# Design review: a nanobody against a Microbulbifer Tse2 toxin domain

The target is a Tse2 ADP-ribosyltransferase toxin domain-containing protein from Microbulbifer.

Target sequence: MSGNELYITYEELLKLEGFSSSSTGMIQAQGIDTMYLDDIQVIIANAKGVQALDREAINKLPLTGWVCRFPASMHPPHGLKLVRTDDHHFTIAPTRNMSLRKFETLVKELTVSAITIFKKQGRAV

Starting nanobody, numbered sequentially along the chain: QVQLQESGGGLVQPGGSLRLSCAASGSITDVAESGWYRQTPGNQRELVATINVFGVIKYADSLKGRFTISRENAENTVYLQMNSLKPEDTAIYYCKYTIPIEEEIQEDYWGQGTQVTVSS

This is the structural model for those sequences.
Amino acid sequence: MSGNELYITYEELLKLEGFSSSSTGMIQAQGIDTMYLDDIQVIIANAKGVQALDREAINKLPLTGWVCRFPASMHPPHGLKLVRTDDHHFTIAPTRNMSLRKFETLVKELTVSAITIFKKQGRAV
Amino acid sequence: QVQLQESGGGLVQPGGSLRLSCAASGSITDVAESGWYRQTPGNQRELVATINVFGVIKYADSLKGRFTISRENAENTVYLQMNSLKPEDTAIYYCKYTIPIEEEIQEDYWGQGTQVTVSS
Repeated sequence: MSGNELYITYEELLKLEGFSSSSTGMIQAQGIDTMYLDDIQVIIANAKGVQALDREAINKLPLTGWVCRFPASMHPPHGLKLVRTDDHHFTIAPTRNMSLRKFETLVKELTVSAITIFKKQGRAV
Repeated sequence: QVQLQESGGGLVQPGGSLRLSCAASGSITDVAESGWYRQTPGNQRELVATINVFGVIKYADSLKGRFTISRENAENTVYLQMNSLKPEDTAIYYCKYTIPIEEEIQEDYWGQGTQVTVSS
């Protein structure tokens, strides 16, 4: 574990809410793959999920909005895994297919582990 | 400047209920977290319940569903419903708001505390 603090933006958390509020069998939204099984929306365990950023990546992000900062010792709860996607980007992904509601619950419970919840000011460029 | 007004404390018999309220100053638009803590003499202030900006709630494990936190965003008010009160719930209850003042800098604001006493 390389000891970097991680940052998750509220925009990433909102993707889960928007996805789970869909009234139809939408299969695709913004980097998360889902399918319907008997009217239950299921997230597919394919290493996609909610993006997490290190300090360098969050500092470059021009977004205005809420951000959770997590300690370097943060461990995802059972059912989630942390996957490095490049030097500065990570994905919090399901370890197996699960209902989107369950995935959303697990990810939102991570916000309890945040060291700081702050509002980032984006810069207009 | 943030001011907190707590209400709802008092004396109640075992098994009774109280509802605490904490209203923050009306100009606040950004609250990262709000919640309730309690303190008995000689002990550290301990968590009772929090609710963060994302709506995620945390309770102290020992409360076992007897207490419920809620908030009213339009009024900047957080509530603690306390049911099935026991003598060990006797404490001063404090509300806390955590409010960002700069990007990664935030401040905690505490109420003055309200006494809850559970005795026969």

All structures and mutation effects described here are computed predictions, not measurements.

## 1. Asp30Lys and Asn52Leu

With Asp30Lys in CDR1 and Asn52Leu in CDR2, the variant scores far below the starting design, which remains the reference. Originally, Asp30 lies against target Trp66 and forms a salt bridge with target Lys119, while Asn52 hydrogen-bonds to target Thr111 and contacts Ile117. The variant cannot be placed reliably on the target, so its contacts are unknown. Lysine could repel target Lys119 and leucine has no side-chain hydrogen-bonding group, but this pair cannot separate those effects.

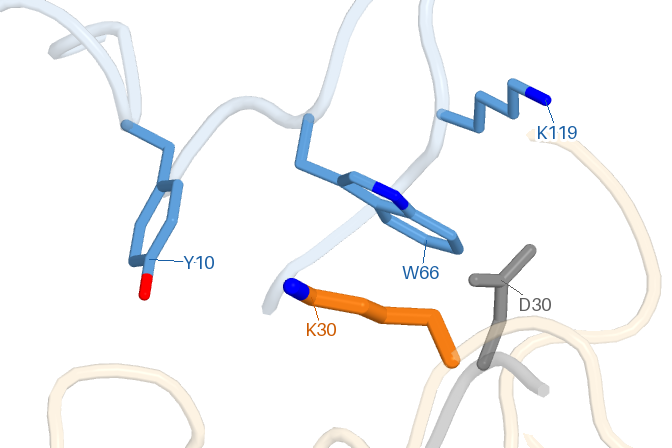
Asp30Lys with target Tyr10, Trp66 and Lys119; close-ups show the old side chain in gray, the new one in orange and target residues in blue. The close-ups each come from a single predicted structure, whose polar contacts are dashed; a bond that most other predictions lack is treated as absent in the text.

## 2. Thr29Ala and Pro100Ser

Predicted affinity increases with Thr29Ala in CDR1 and Pro100Ser in CDR3, and this variant becomes the reference. Position 29 makes no lasting contact with either side chain. Ser100 keeps the proline's contact with target Trp66 and adds a hydrogen bond to the backbone of target Lys119. Unlike proline, serine can donate hydrogen bonds to a target strand. That is a plausible source of the gain, although neither mutation is tested alone.

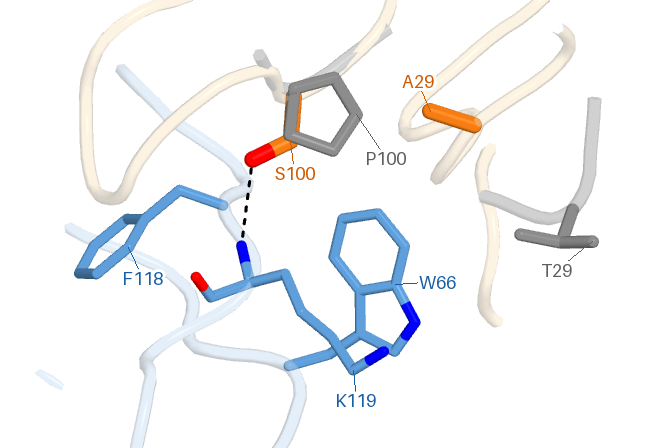
Pro100Ser and Thr29Ala, with target Trp66, Phe118 and Lys119.

## 3. Val56Gly

Val56Gly in CDR2 is predicted to be helpful and is carried forward. Valine rests against target Lys108, whereas glycine only grazes Lys108, Thr111 and Val112 on the target helix. Nearby, binder Phe54 gains contacts with target Thr9 and Val67. In CDR3, Glu104 picks up target Thr116 and loses its salt bridge to Arg55. Removing the branched side chain may give the loop the room or flexibility to seat Phe54 more fully.

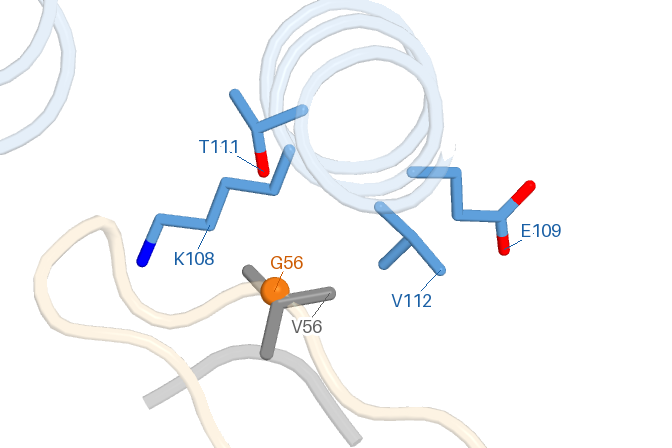
Val56Gly with target Lys108, Glu109, Thr111 and Val112.

## 4. Glu33Arg, Ile57Lys and Glu102Gly

Combining Glu33Arg, Ile57Lys and Glu102Gly leaves predicted affinity about the same, and the reference stands. All three positions are peripheral: 33 stays off the target, 57 skims target Val112 before and after, and Gly102 makes only a faint new contact with target Phe118. Binder Ser100 shifts its hydrogen bond from the backbone of target Lys119 to that of Ile117. Binder Glu103 gains a salt bridge to target Arg55 but loses its bond to the Gln121 backbone. These exchanges may roughly cancel.

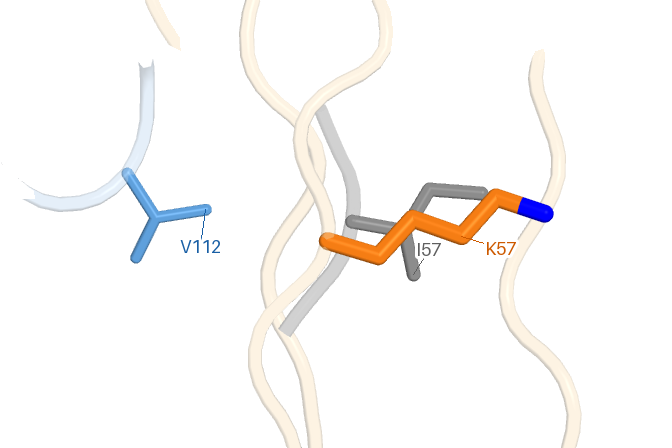
Ile57Lys beside target Val112.

## 5. Asp30Asn and Ile99Thr

Asp30Asn with Ile99Thr is predicted to be harmless, but brings no gain and is not kept. Asn30 still touches target Trp66 and replaces the salt bridge to target Lys119 with a hydrogen bond, suggesting that a neutral polar group can serve here. Position 99 does not engage the target in either form, yet CDR3 rearranges. Ser100 leaves target Trp66 and Lys119 for Ile117 and Phe118, and Glu102 forms a backbone-to-backbone hydrogen bond with target Lys119.

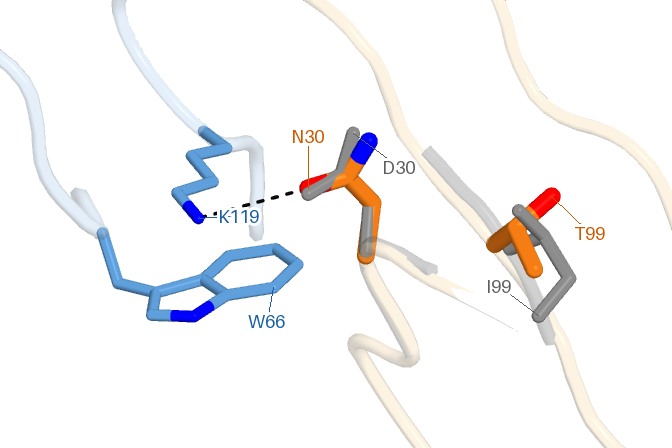
Asp30Asn and Ile99Thr, with target Trp66 and Lys119.

## 6. Asn52Leu

Asn52Leu alone causes a large decrease in predicted affinity and is dropped. Leucine keeps the contact with target Ile117 but loses the hydrogen bond to target Thr111. Binder Phe54 also loses target Thr9 and Val67, and a restored salt bridge from binder Glu104 to target Arg55 does not compensate. The asparagine amide probably both satisfies the threonine hydroxyl and positions CDR2. This mutation could by itself account for much of the loss in variant 1.

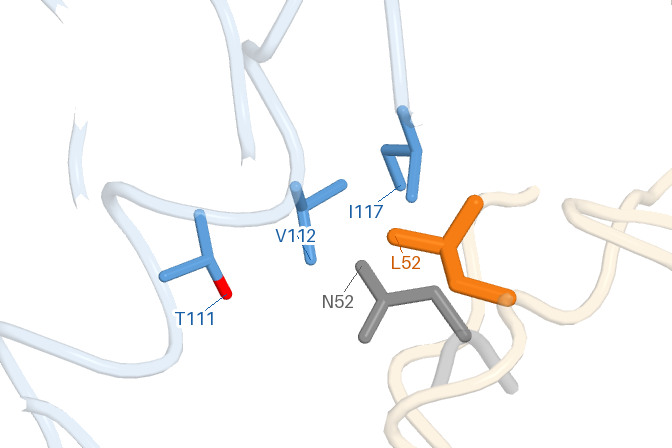
Asn52Leu with target Thr111, Val112 and Ile117.

## 7. Gly56Thr and Glu103Lys

The variant carrying Gly56Thr and Glu103Lys scores below the reference and is set aside. Thr56 hydrogen-bonds to target Thr111 and contacts Val112, but binder Phe54 loses target Thr9 and Val67, the contacts it gained with glycine at 56. Glu103 had touched target Lys120 and bonded to the Gln121 backbone, whereas Lys103 disengages. Either a branched residue at 56 or a positive charge near the target's basic residues could be responsible.

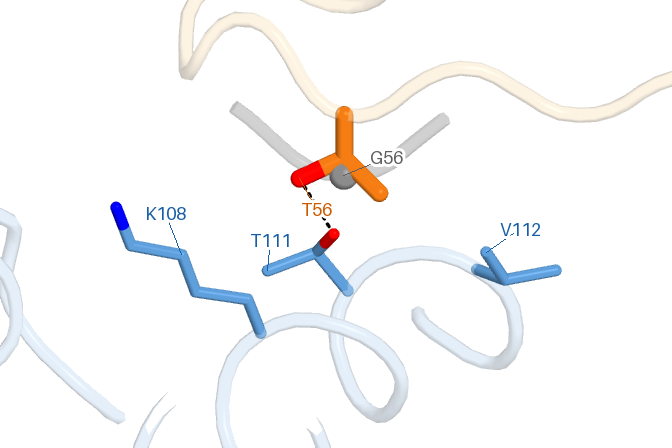
Gly56Thr with target Lys108, Thr111 and Val112.

## 8. Asp30Asn and Ile101Leu

Predicted affinity is essentially unchanged by Asp30Asn and Ile101Leu, so the reference is retained. Asn30 again keeps target Trp66 and hydrogen-bonds to target Lys119. Position 101 in CDR3 swaps one hydrophobic isomer for another, and neither holds a contact with the target. This supports the inference that the negative charge at 30 is dispensable.

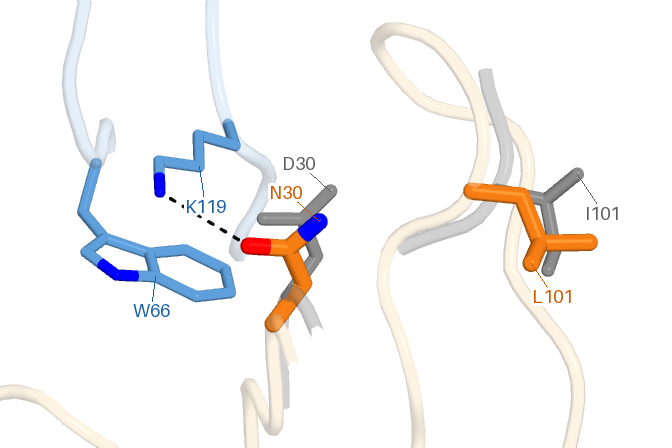
Asp30Asn and Ile101Leu, with target Trp66 and Lys119.

## 9. Val53Ser

Val53Ser in CDR2 scores level with the reference and is not adopted. Serine touches target Trp66 just as valine does, and binder Glu104 regains its salt bridge to target Arg55. This contact with the tryptophan apparently accepts a small polar side chain as readily as a hydrophobic one.

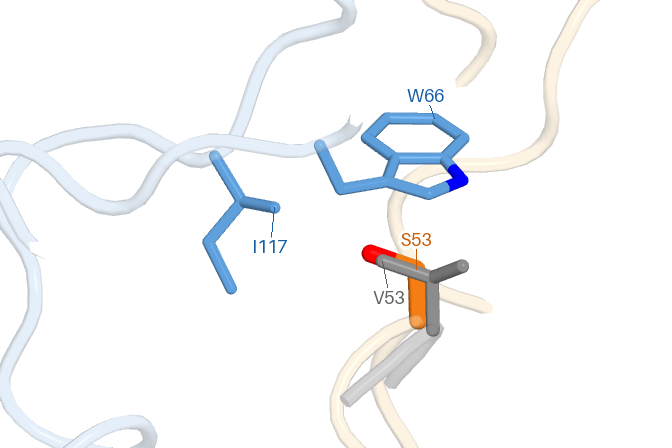
Val53Ser with target Trp66 and Ile117.

## 10. Asn52Leu, Gly56Gln and Gln106Ala

Together, Asn52Leu, Gly56Gln and Gln106Ala are predicted to be very harmful, and none is kept. Leu52 contacts target Val112 and Ile117 but again lacks the bond to Thr111. Gln56 reaches target Lys108, while binder Phe54 loses target Thr9, Leu13 and Val67. In CDR3, Ala106 gives up the glutamine's hydrogen bonds to target Thr116 and the Ile117 backbone. Since Asn52Leu alone produces a large loss, the cost of the other mutations cannot be judged.

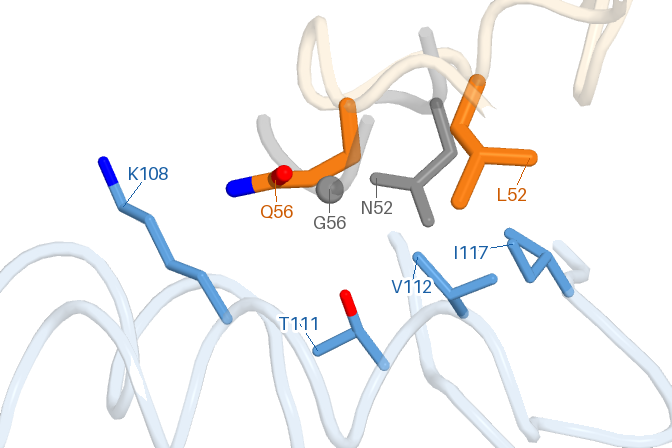
Asn52Leu and Gly56Gln, with target Lys108, Thr111, Val112 and Ile117.

## 11. Asp30Pro, Ile57Leu and Ser100Lys

Predicted affinity decreases with Asp30Pro, Ile57Leu and Ser100Lys, leaving the reference in place. Pro30 still touches target Trp66 and Lys119, but offers the lysine no polar partner. Leu57 remains marginal beside target Val112. Lys100 leaves target Trp66 for Ile117 and Phe118, bonding to Lys119 through its own backbone. Further along CDR3, Glu104 loses its salt bridge to target Arg69. The lost charge pairs and the added lysine near a basic surface are all possible causes.

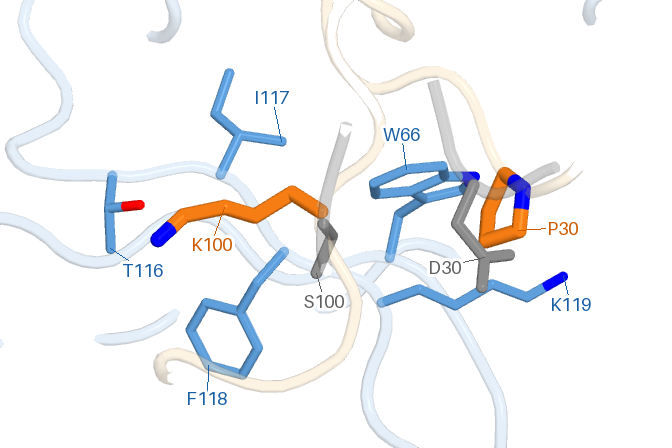
Ser100Lys and Asp30Pro, with target Trp66, Thr116, Ile117, Phe118 and Lys119.

## 12. Asp30Asn, Ile57Lys and Glu104Asp

The combination of Asp30Asn, Ile57Lys and Glu104Asp scores above the reference and replaces it. Asn30 hydrogen-bonds to target Lys119, and Lys57 only brushes target Val112. The shorter Asp104 keeps the salt bridge to target Arg69 but no longer lies against Thr116 and Phe118.

Binder Glu103 now forms salt bridges with target Arg55 and Arg69, and its backbone bonds to Thr116. It releases the target Gln121 backbone, and binder Gln106 releases that of Ile117. Shortening residue 104 may let both acids reach the arginines. The other two mutations appeared earlier in neutral variants, which points toward Glu104Asp without isolating it.

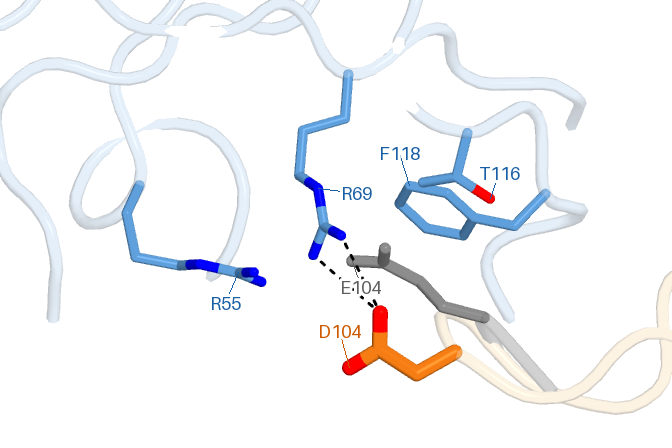
Glu104Asp with target Arg55, Arg69, Thr116 and Phe118.

## 13. Ala32Trp, Asn52Arg and Glu103Asn

A large drop in predicted affinity follows Ala32Trp, Asn52Arg and Glu103Asn, and the variant is discarded. No dependable binding arrangement emerges, so only the old contacts offer clues. Ala32 in CDR1 fits against target Trp66 and Ile117, where tryptophan may be too bulky. Arg52 replaces the compact partner of target Thr111 with a long, charged side chain. Asn103 lacks the charge that paired with target Arg55 and Arg69. Any of these could contribute.

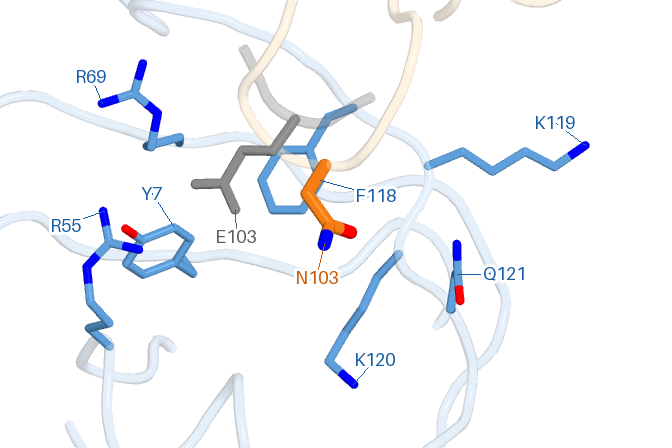
Glu103Asn with target residues including Arg55, Arg69 and Phe118.

## 14. Ile99Thr

On its own, Ile99Thr is predicted to be harmful and is not carried forward. Neither side chain engages the target, so the effect is probably indirect, through the shape of CDR3. Binder Ser100 shifts much as in variant 5, leaving target Trp66 and Lys119 for the Ile117 backbone, and binder Glu102 again bonds to target Lys119. This time binder Glu103 also loses its backbone bond to target Thr116. The earlier reference lacked that bond, which may explain why the mutation was tolerated there alongside Asp30Asn.

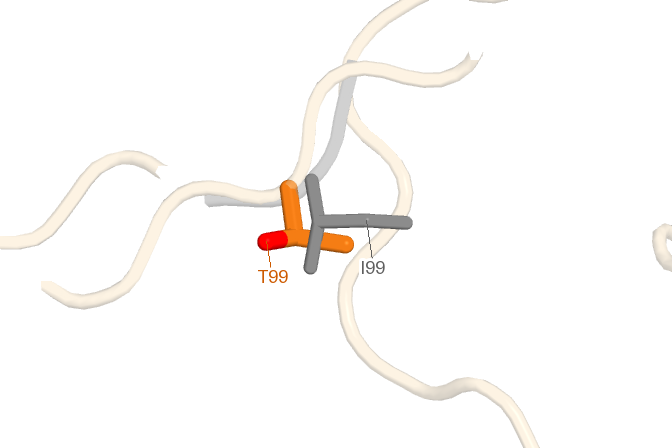
Ile99Thr, with no target residue close enough to be drawn.

## 15. Ile105Asp

Ile105Asp in CDR3 makes no appreciable difference to predicted affinity, and the reference is unchanged. Neither residue forms a persistent target contact, although binder Gln106 recovers its hydrogen bond to the backbone of target Ile117. An extra acid seems to offer little when it does not reach a basic partner.

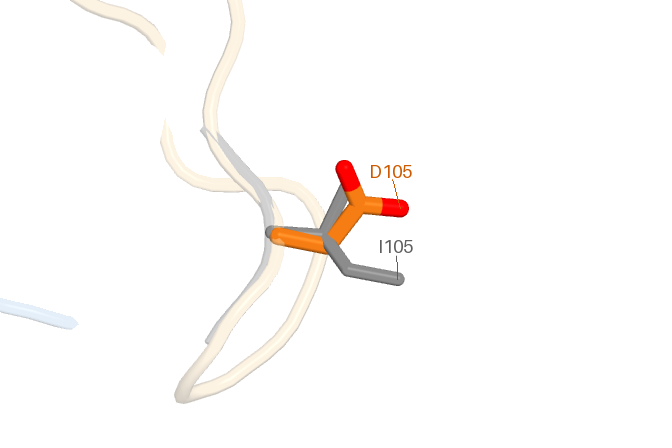
Ile105Asp, with no target residue near enough to be shown.

## The final design and what the target favors

The best design is variant 12, carrying Thr29Ala, Asp30Asn, Val56Gly, Ile57Lys, Pro100Ser and Glu104Asp. It scores far above the starting nanobody, and its interface is predicted with confidence.

Final sequence: QVQLQESGGGLVQPGGSLRLSCAASGSIANVAESGWYRQTPGNQRELVATINVFGGKKYADSLKGRFTISRENAENTVYLQMNSLKPEDTAIYYCKYTISIEEDIQEDYWGQGTQVTVSS

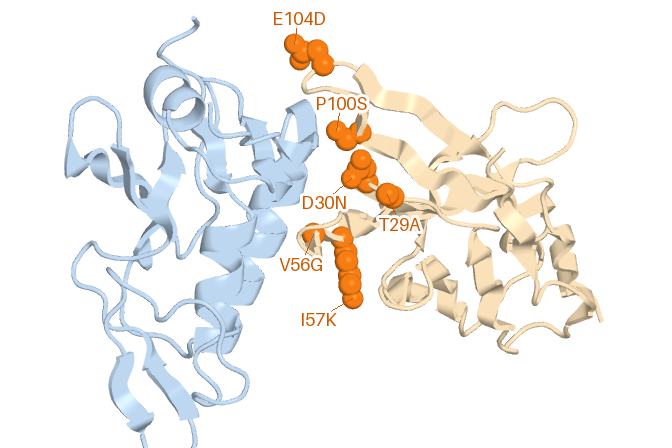
The final complex, with the target in pale blue, the binder in pale orange and side chains that differ from the start as orange spheres.

In CDR2, the predictions favor keeping Asn52 as the hydrogen-bond partner of target Thr111, with glycine at 56. Binder Phe54 is never mutated, but makes the broadest contact, spanning target Thr9, Tyr10, Leu13, Trp66, Val67, Cys68, Thr111 and Ile117. Binder Lys58, also untested, meets target Val112.

Around target Trp66, the predictions favor compact side chains: Ala32, valine or serine at 53, and Ser100, which also bonds to the target Lys119 backbone. Position 30 accepts aspartate or asparagine as a partner for that lysine's side chain.

In CDR3, they favor the acids Glu103 and Asp104 facing the basic patch of target Arg55 and Arg69, with binder Gln106 bonding to target Thr116. Ile99 is worth keeping despite making no direct contact, while positions 57, 101 and 105 tolerate the substitutions tried.

The clearest thing to avoid is leucine at 52, followed by threonine at 99 in the final design. Lysine at 30, 100 or 103, proline at 30, tryptophan at 32, arginine at 52, asparagine at 103, alanine at 106 and threonine or glutamine at 56 are also suspect, though each appears only in unfavorable combinations.